Student: The target is a PAAR domain-containing protein from Morganellaceae. The site combines strands near its termini with neighbouring loops.

The target sequence is MLKNIIRQGDKTSHGGSVLSGDECFQVLGKGVARVNDPVSCPKCGGHQTIVEGTSTTVGTNQQGVALEGMKTSCGAVLIASQTLCQIKIM

The starting 77-residue minibinder is QQSILVIANLDILKKWLKNFKDGFLLEYKDEKKGRTFRIISFTDKNGKRKVRLERTRGGRVRSEIKTFKEAEEILNQ

Structure prediction before any mutation:
């Protein structure tokens, strides 16, 4: 099953946005979102983060990659804005 | 446990290959030229970084061990 990679700037089902990504692993100029990256949330407020990711990691902090349909700390669903870079879940 | 990174854009693939760490299997489908690449990086017994490059064209599969530079040259063809 193919899942689109989430990037900095992608939206959530709560109307929020992913606030950061990995500058070394970009898709069309935007960094790939990772577990623990900050997320804004107009619905829930406060500090939210990405809490799900792949078991395979990227970057020096070895963080999992966030995919469409994965969740934030307030239960919002991540929504992808691109289809050129995907991870196959086996 | 292996995650397969499927990439539809050659420029994205090249950037990931340059920054790539072990653990992802890269898949690139060049539909315009009718070829599919599967690429995995590893460190050989001499400590050198290499890739195994699988090419599929017309249902035939060829697998070779390449340096990153050689792999990039093949991808640019």
């Amino acid at each position: 099953m193919l899942k689109n990679i989430i990037r900095q700037g992608d939206k959530t089902s709560h109307g929020g946005s992913v606030l950061s990504g990995d500058e070394c692993f970009q898709v069309l100029g935007k960094g790939v979102a990772r577990v623990n990256d900050p997320v804004s949330c107009p619905k829930c407020g406060g500090h939210q983060t990405i809490v799900e990711g792949t078991s395979t990691t990227v970057g020096t902090n070895q963080q999992g990659v966030a995919l469409e349909g994965m969740k934030t700390s307030c239960g919002a669903v991540l929504i992808a804005s691109q289809t050129l870079c995907q991870i196959k879940i086996m | 446990q292996q995650s397969i990174l499927v990439i539809a854009n050659l420029d994205i693939l090249k950037k990931w290959l340059k920054n790539f760490k072990d653990g992802f299997l890269l898949e690139y489908k060049d539909e315009k030229k009718g070829r599919t690449f599967r690429i995995i990086s590893f460190t050989d017994k001499n400590g050198k970084r290499k890739v195994r490059l699988e090419r599929t064209r017309g249902g035939r599969v060829r697998s070779e061990i390449k340096t990153f530079k050689e792999a990039e040259e093949i991808l640019n063809q």

How are changes to this binder judged?

Tutor: Every effect comes from how a structure prediction model scores the interface, so structures and outcomes alike are computed, not measured. Each design is compared with the parent sequence, the best one so far.

Student: What does Lys21Asn do, in a binder loop?

Tutor: It ranks about level with the parent sequence, which stays. Lys21 only grazes target Gly59, and Asn21 finds no steady partner, so there seems little to lose in this pose.

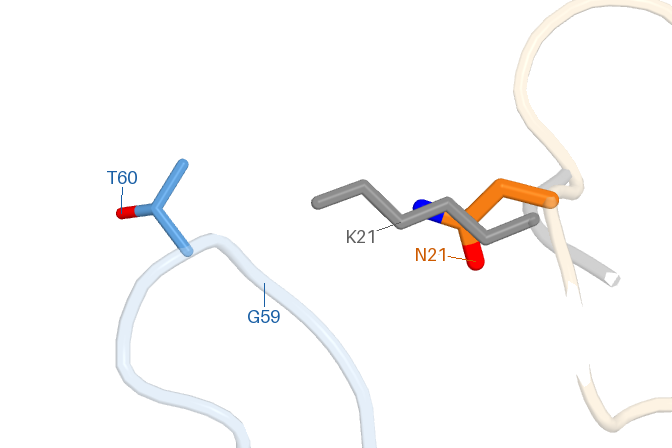
Lys21Asn near target Gly59 and Thr60, with the old side chain gray, the new one orange and target residues blue. Only one of the repeated predictions is pictured each time, with dashes for its possible hydrogen bonds; the text follows the consensus of the predictions, so the two can differ.

Student: And Trp16Val, in the first helix?

Tutor: The score hardly moves, and Trp16 stays. Tryptophan rests against target Phe25 and Val32 and hydrogen-bonds to the Gln26 backbone, whereas valine just brushes Phe25. Binder Phe24 gains contact with target Val65, which may compensate.

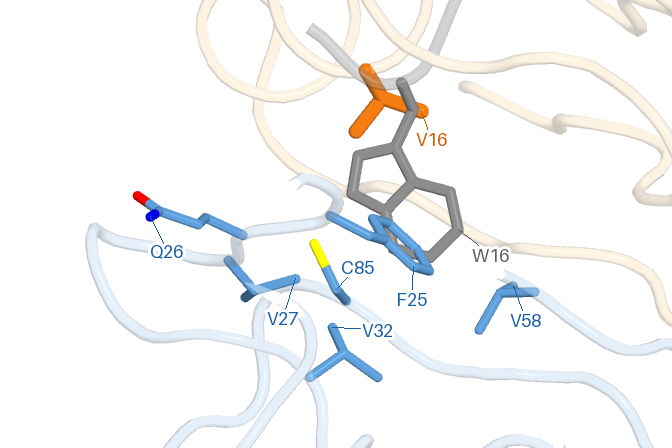
Trp16Val beside target Phe25, Gln26 and Val32.

Student: What about Ile7Tyr, in the first strand?

Tutor: It ranks lower. Ile7 sits against target Cys85, and the tyrosine design cannot be placed reliably. The large ring may not fit there.

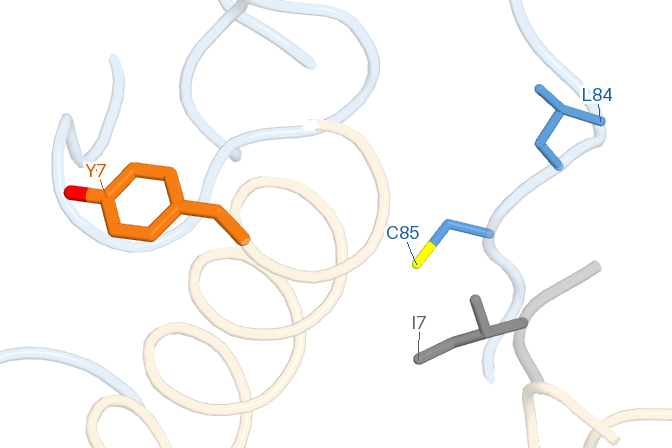
Ile7Tyr overlaid on the parent pose, near target Leu84 and Cys85.

Student: How does Leu5Lys fare, on the same strand?

Tutor: Predicted binding is weaker. Leu5 lightly touches target Ile5, Gln86 and Ile87. The variant's pose is uncertain, but a charge beside those isoleucines is plausibly costly.

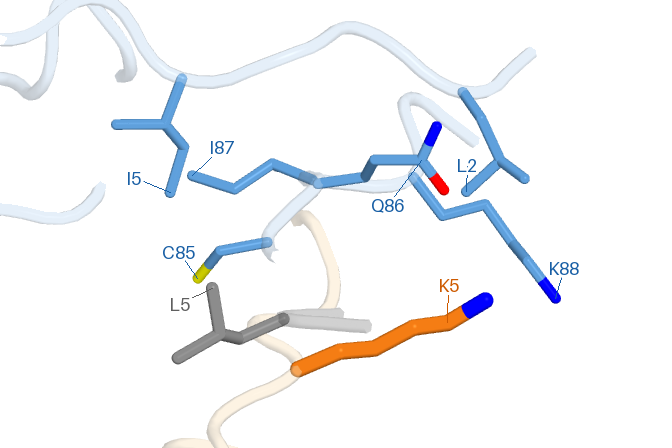
Leu5Lys overlaid on the parent pose, near target Ile5, Gln86 and Ile87.

Student: And Phe24Pro, in a loop?

Tutor: That scores below the parent sequence. Phe24 lies against target Thr56 and Val58, while the proline design has no dependable pose. Proline removes the aromatic ring and restricts the backbone, and either could matter.

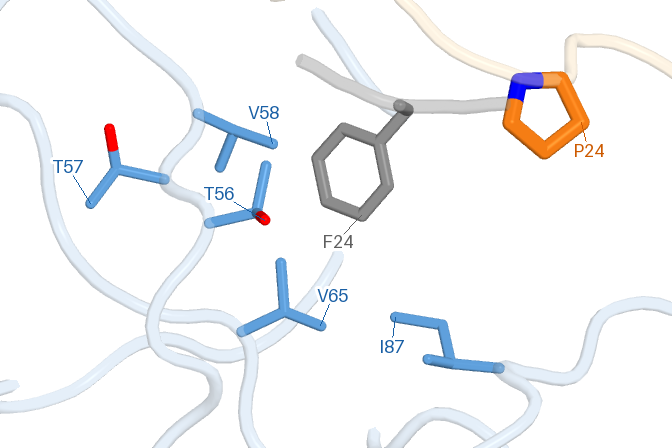
Phe24Pro overlaid on the parent pose, near target Thr56 and Val58.

Student: What happens with Val6Ile, in the first strand?

Tutor: It scores about the same, so Val6 stays. Both residues touch target Leu2 and pair with the Gln86 backbone, though side-chain contact shifts from Lys88 to Gln86. Both branch at the beta carbon, which generally suits a strand.

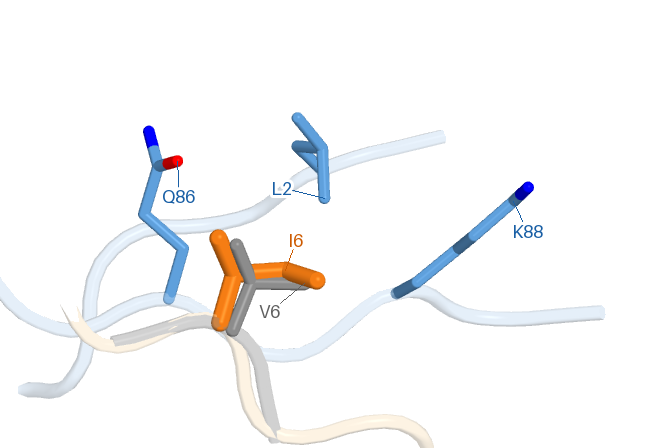
Val6Ile beside target Leu2, Gln86 and Lys88.

Student: And Gln1Arg, at the binder's tip?

Tutor: The ranking is essentially unchanged, and Gln1 remains. Either residue only skims target Thr56, suggesting that this side chain contributes little.

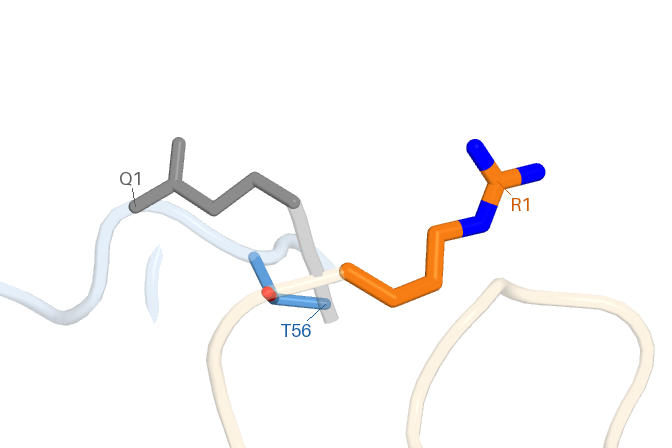
Gln1Arg near target Thr56, with the old binder overlaid on the new pose.

Student: What does Ser3Asp do, in the first strand?

Tutor: Predicted binding is far stronger, and this becomes the parent sequence. Ser3 scarcely reaches target Thr56, Ile87 and Lys88, whereas Asp3 settles against Ile87. Binder Ile12 also gains target Val27, while Ile4 loses target Met90. The negative charge may suit nearby Lys88, but these contacts do not fully explain so large a gain.

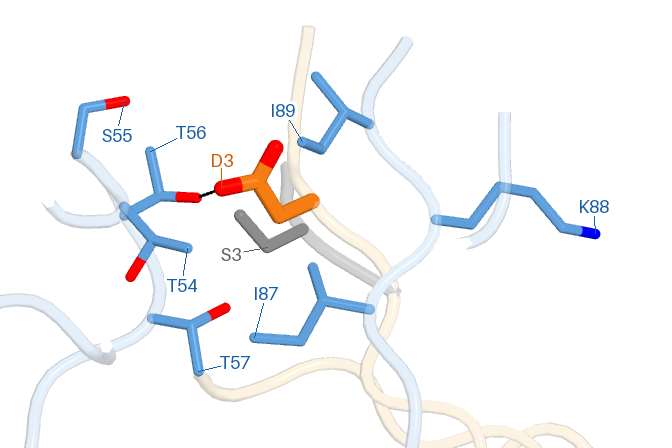
Ser3Asp among target Ser55, Thr56, Ile87 and Lys88.

Student: How about Phe24Gln?

Tutor: It ranks higher and is carried forward with Asp3. In the parent sequence, Phe24 leans on target Thr57 and Val58, while Gln24 only brushes Thr56. Contacts alone do not explain the gain, though a polar residue may suit this threonine-rich loop. It also suggests that proline's problem is something other than the missing aromatic ring.

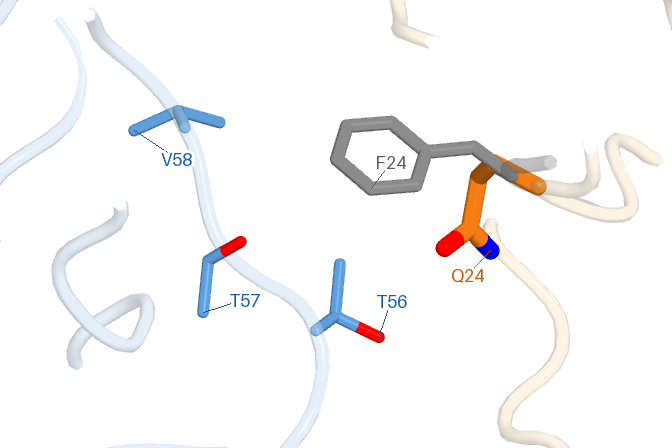
Phe24Gln beside target Thr56, Thr57 and Val58.

Student: And Trp16Ile, in the helix?

Tutor: It scores far below the parent sequence. Trp16 now nestles among target Ile5, Phe25, Gln26, Val27, Val32 and Cys85, and bonds to the Gln26 backbone. Isoleucine keeps only Phe25. Tryptophan is more fully engaged than in the starting design, which may be why valine is tolerated there and isoleucine is costly here.

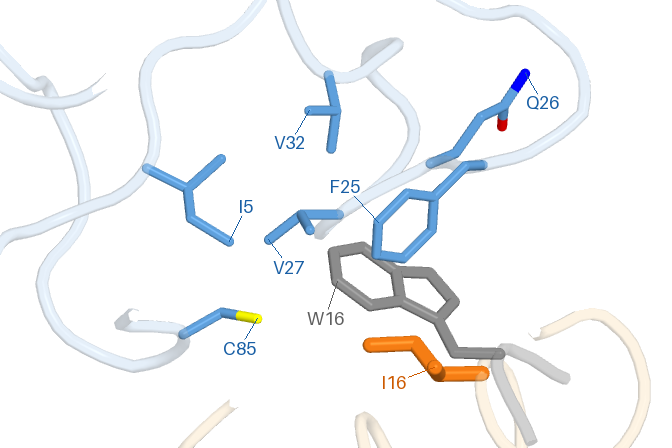
Trp16Ile among target Phe25, Val27, Val32 and Cys85.

Student: What about Ile4Tyr, in the first strand?

Tutor: This design scores above the parent sequence and replaces it. Like isoleucine, tyrosine pairs with the target Lys88 backbone and lies against Lys88 and Met90. The gains are next door: binder Gln2 pairs with the Met90 backbone, and Asp3 reaches target Thr54 and bonds to the Ser55 backbone. The ring may help seat this end of the strand.

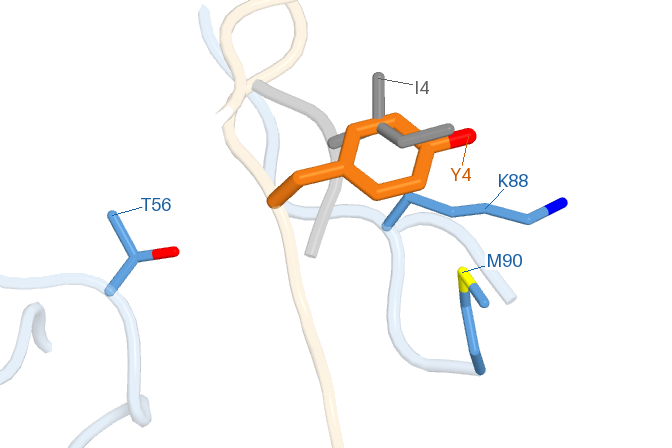
Ile4Tyr beside target Lys88 and Met90.

Student: How does Lys21Gln do, in the loop?

Tutor: It ranks far lower. Lys21 now hydrogen-bonds to target Gln62. Glutamine still touches Gln62 but bonds to Thr57 instead, while binder Tyr4 loses target Met90 and binder Gln24 loses target Thr56. The new bond may pull the binder into a poorer fit.

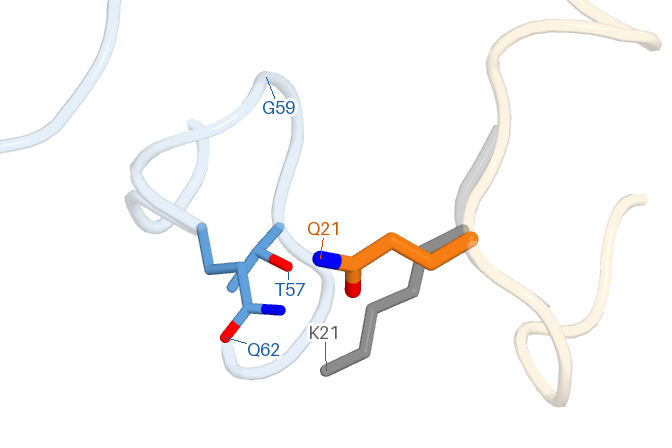
Lys21Gln near target Thr57 and Gln62.

Student: And going back with Asp3Ser?

Tutor: Predicted binding is weaker, so Asp3 stays. Aspartate fits among target Thr54, Ser55, Ile87 and Ile89 and hydrogen-bonds to both backbone and side chains of Ser55 and Thr56. Serine keeps the bonds to those side chains but loses those to their backbone, along with much of the packing. A carboxylate seems to fill this loop better.

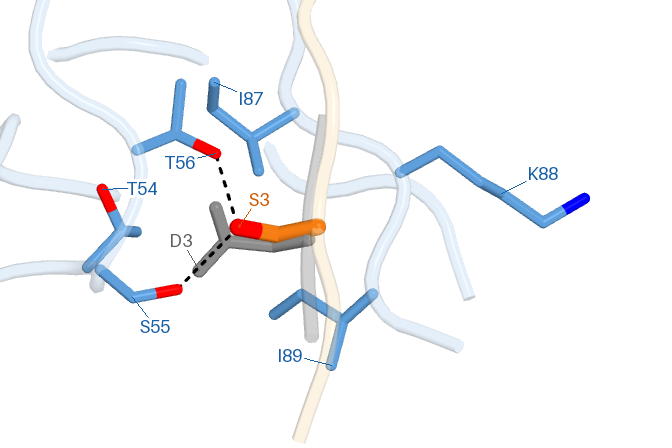
Asp3Ser among target Thr54, Ser55, Thr56 and Ile89.

Student: What does Trp16Asp do?

Tutor: It ranks far below the parent sequence. Aspartate retains target Phe25 and a bond to the Gln26 backbone, but loses Val27, Val32 and Cys85. Apparently that bond cannot substitute for covering the hydrophobic patch.

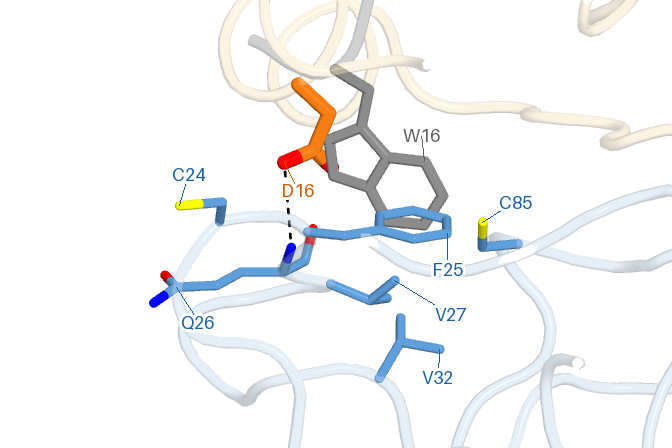
Trp16Asp beside target Phe25, Gln26, Val27 and Val32.

Student: And Asp3Lys?

Tutor: Predicted binding is far weaker, and no trustworthy pose emerges. Lysine is long, positive and unable to accept hydrogen bonds as aspartate does, so it probably disrupts the network at target Ser55 and Thr56.

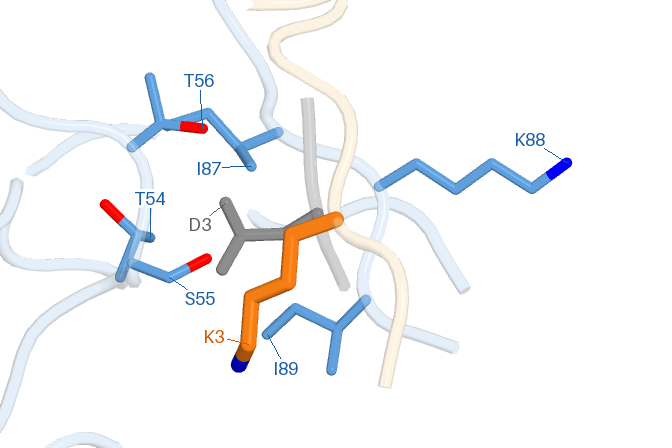
Asp3Lys near target Ser55, Thr56 and Lys88.

Student: How about Val6Leu?

Tutor: The design scores far below the parent sequence. Leucine keeps valine's contacts with target Leu2 and Gln86, but binder Asp3, Lys21 and Gln24 lose interactions with target Thr54, Gln62 and Thr56, respectively. Local contacts do not explain the drop; losing beta branching may shift the strand.

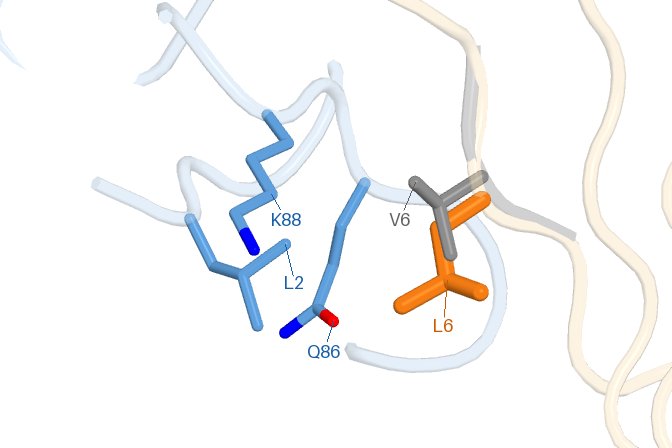
Val6Leu beside target Leu2, Gln86 and Lys88.

Student: What happens with Lys21Thr?

Tutor: It roughly ties, and Lys21 stays. Threonine gives up the bond to target Gln62 and only grazes that residue and Thr57. The bond therefore looks dispensable, and its loss alone cannot explain the glutamine result.

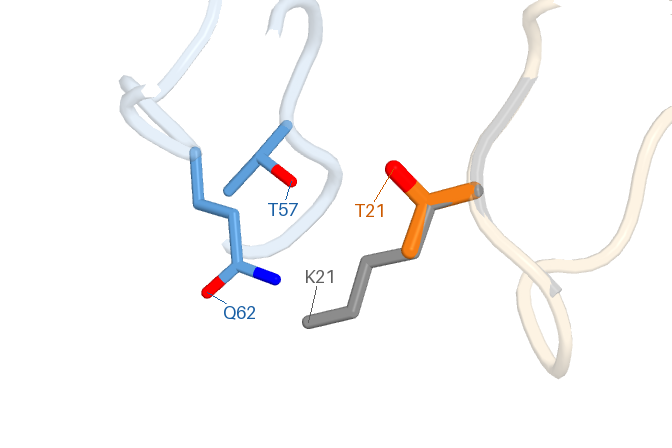
Lys21Thr near target Thr57 and Gln62.

Student: And Val6Met?

Tutor: It ranks far lower. Methionine keeps target Leu2 and Gln86 and adds Lys88, yet binder Asp3 slips from target Ser55 toward Thr57. A preference for beta branching would fit leucine, methionine and isoleucine alike, although the isoleucine result comes from an earlier parent sequence.

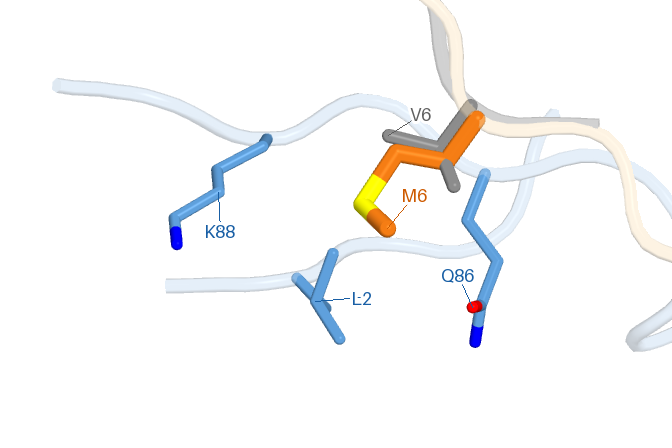
Val6Met beside target Leu2, Gln86 and Lys88.

Student: What about Trp16Tyr?

Tutor: Predicted binding is much weaker. Tyrosine touches only target Phe25, losing Val27, Val32, Cys85 and the Gln26 backbone bond. An aromatic ring alone seems insufficient without tryptophan's size and shape.

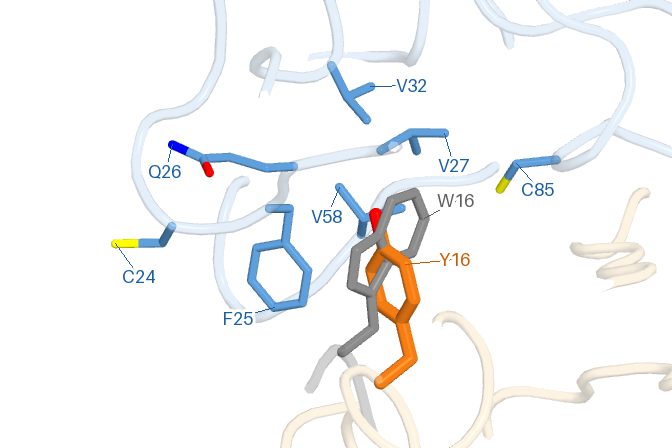
Trp16Tyr among target Phe25, Gln26, Val32 and Cys85.

Student: Which design is best overall?

Tutor: Ser3Asp/Ile4Tyr/Phe24Gln, which ranks far higher than the start and has a confidently predicted interface.

Its sequence is QQDYLVIANLDILKKWLKNFKDGQLLEYKDEKKGRTFRIISFTDKNGKRKVRLERTRGGRVRSEIKTFKEAEEILNQ

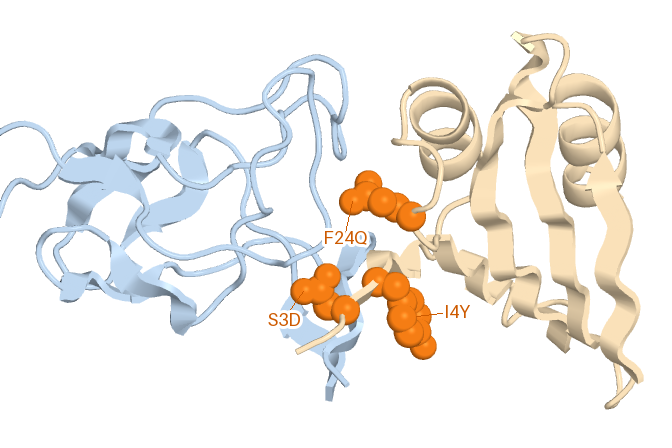
The whole final complex, with the target pale blue, the binder pale orange and the Ser3Asp/Ile4Tyr/Phe24Gln side chains as orange spheres.

Student: So what does this target want from a binder?

Tutor: The predictions favor backbone pairing along the target's C-terminal stretch, with binder Gln2, Tyr4, Val6 and Ala8 bonding to target Met90, Lys88, Gln86 and Leu84. On the binder strand they prefer aspartate at position 3, facing target Ser55 and Thr56, tyrosine at 4, and a beta-branched residue at 6. Beyond it, they favor Trp16 over the hydrophobic patch around target Phe25, and a polar Gln24, which hydrogen-bonds to target Thr57 in the final model.

They disfavor lysine at binder positions 3 and 5, leucine or methionine at 6, tyrosine at 7, glutamine at 21 and proline at 24, as well as smaller side chains at 16 once tryptophan is fully seated.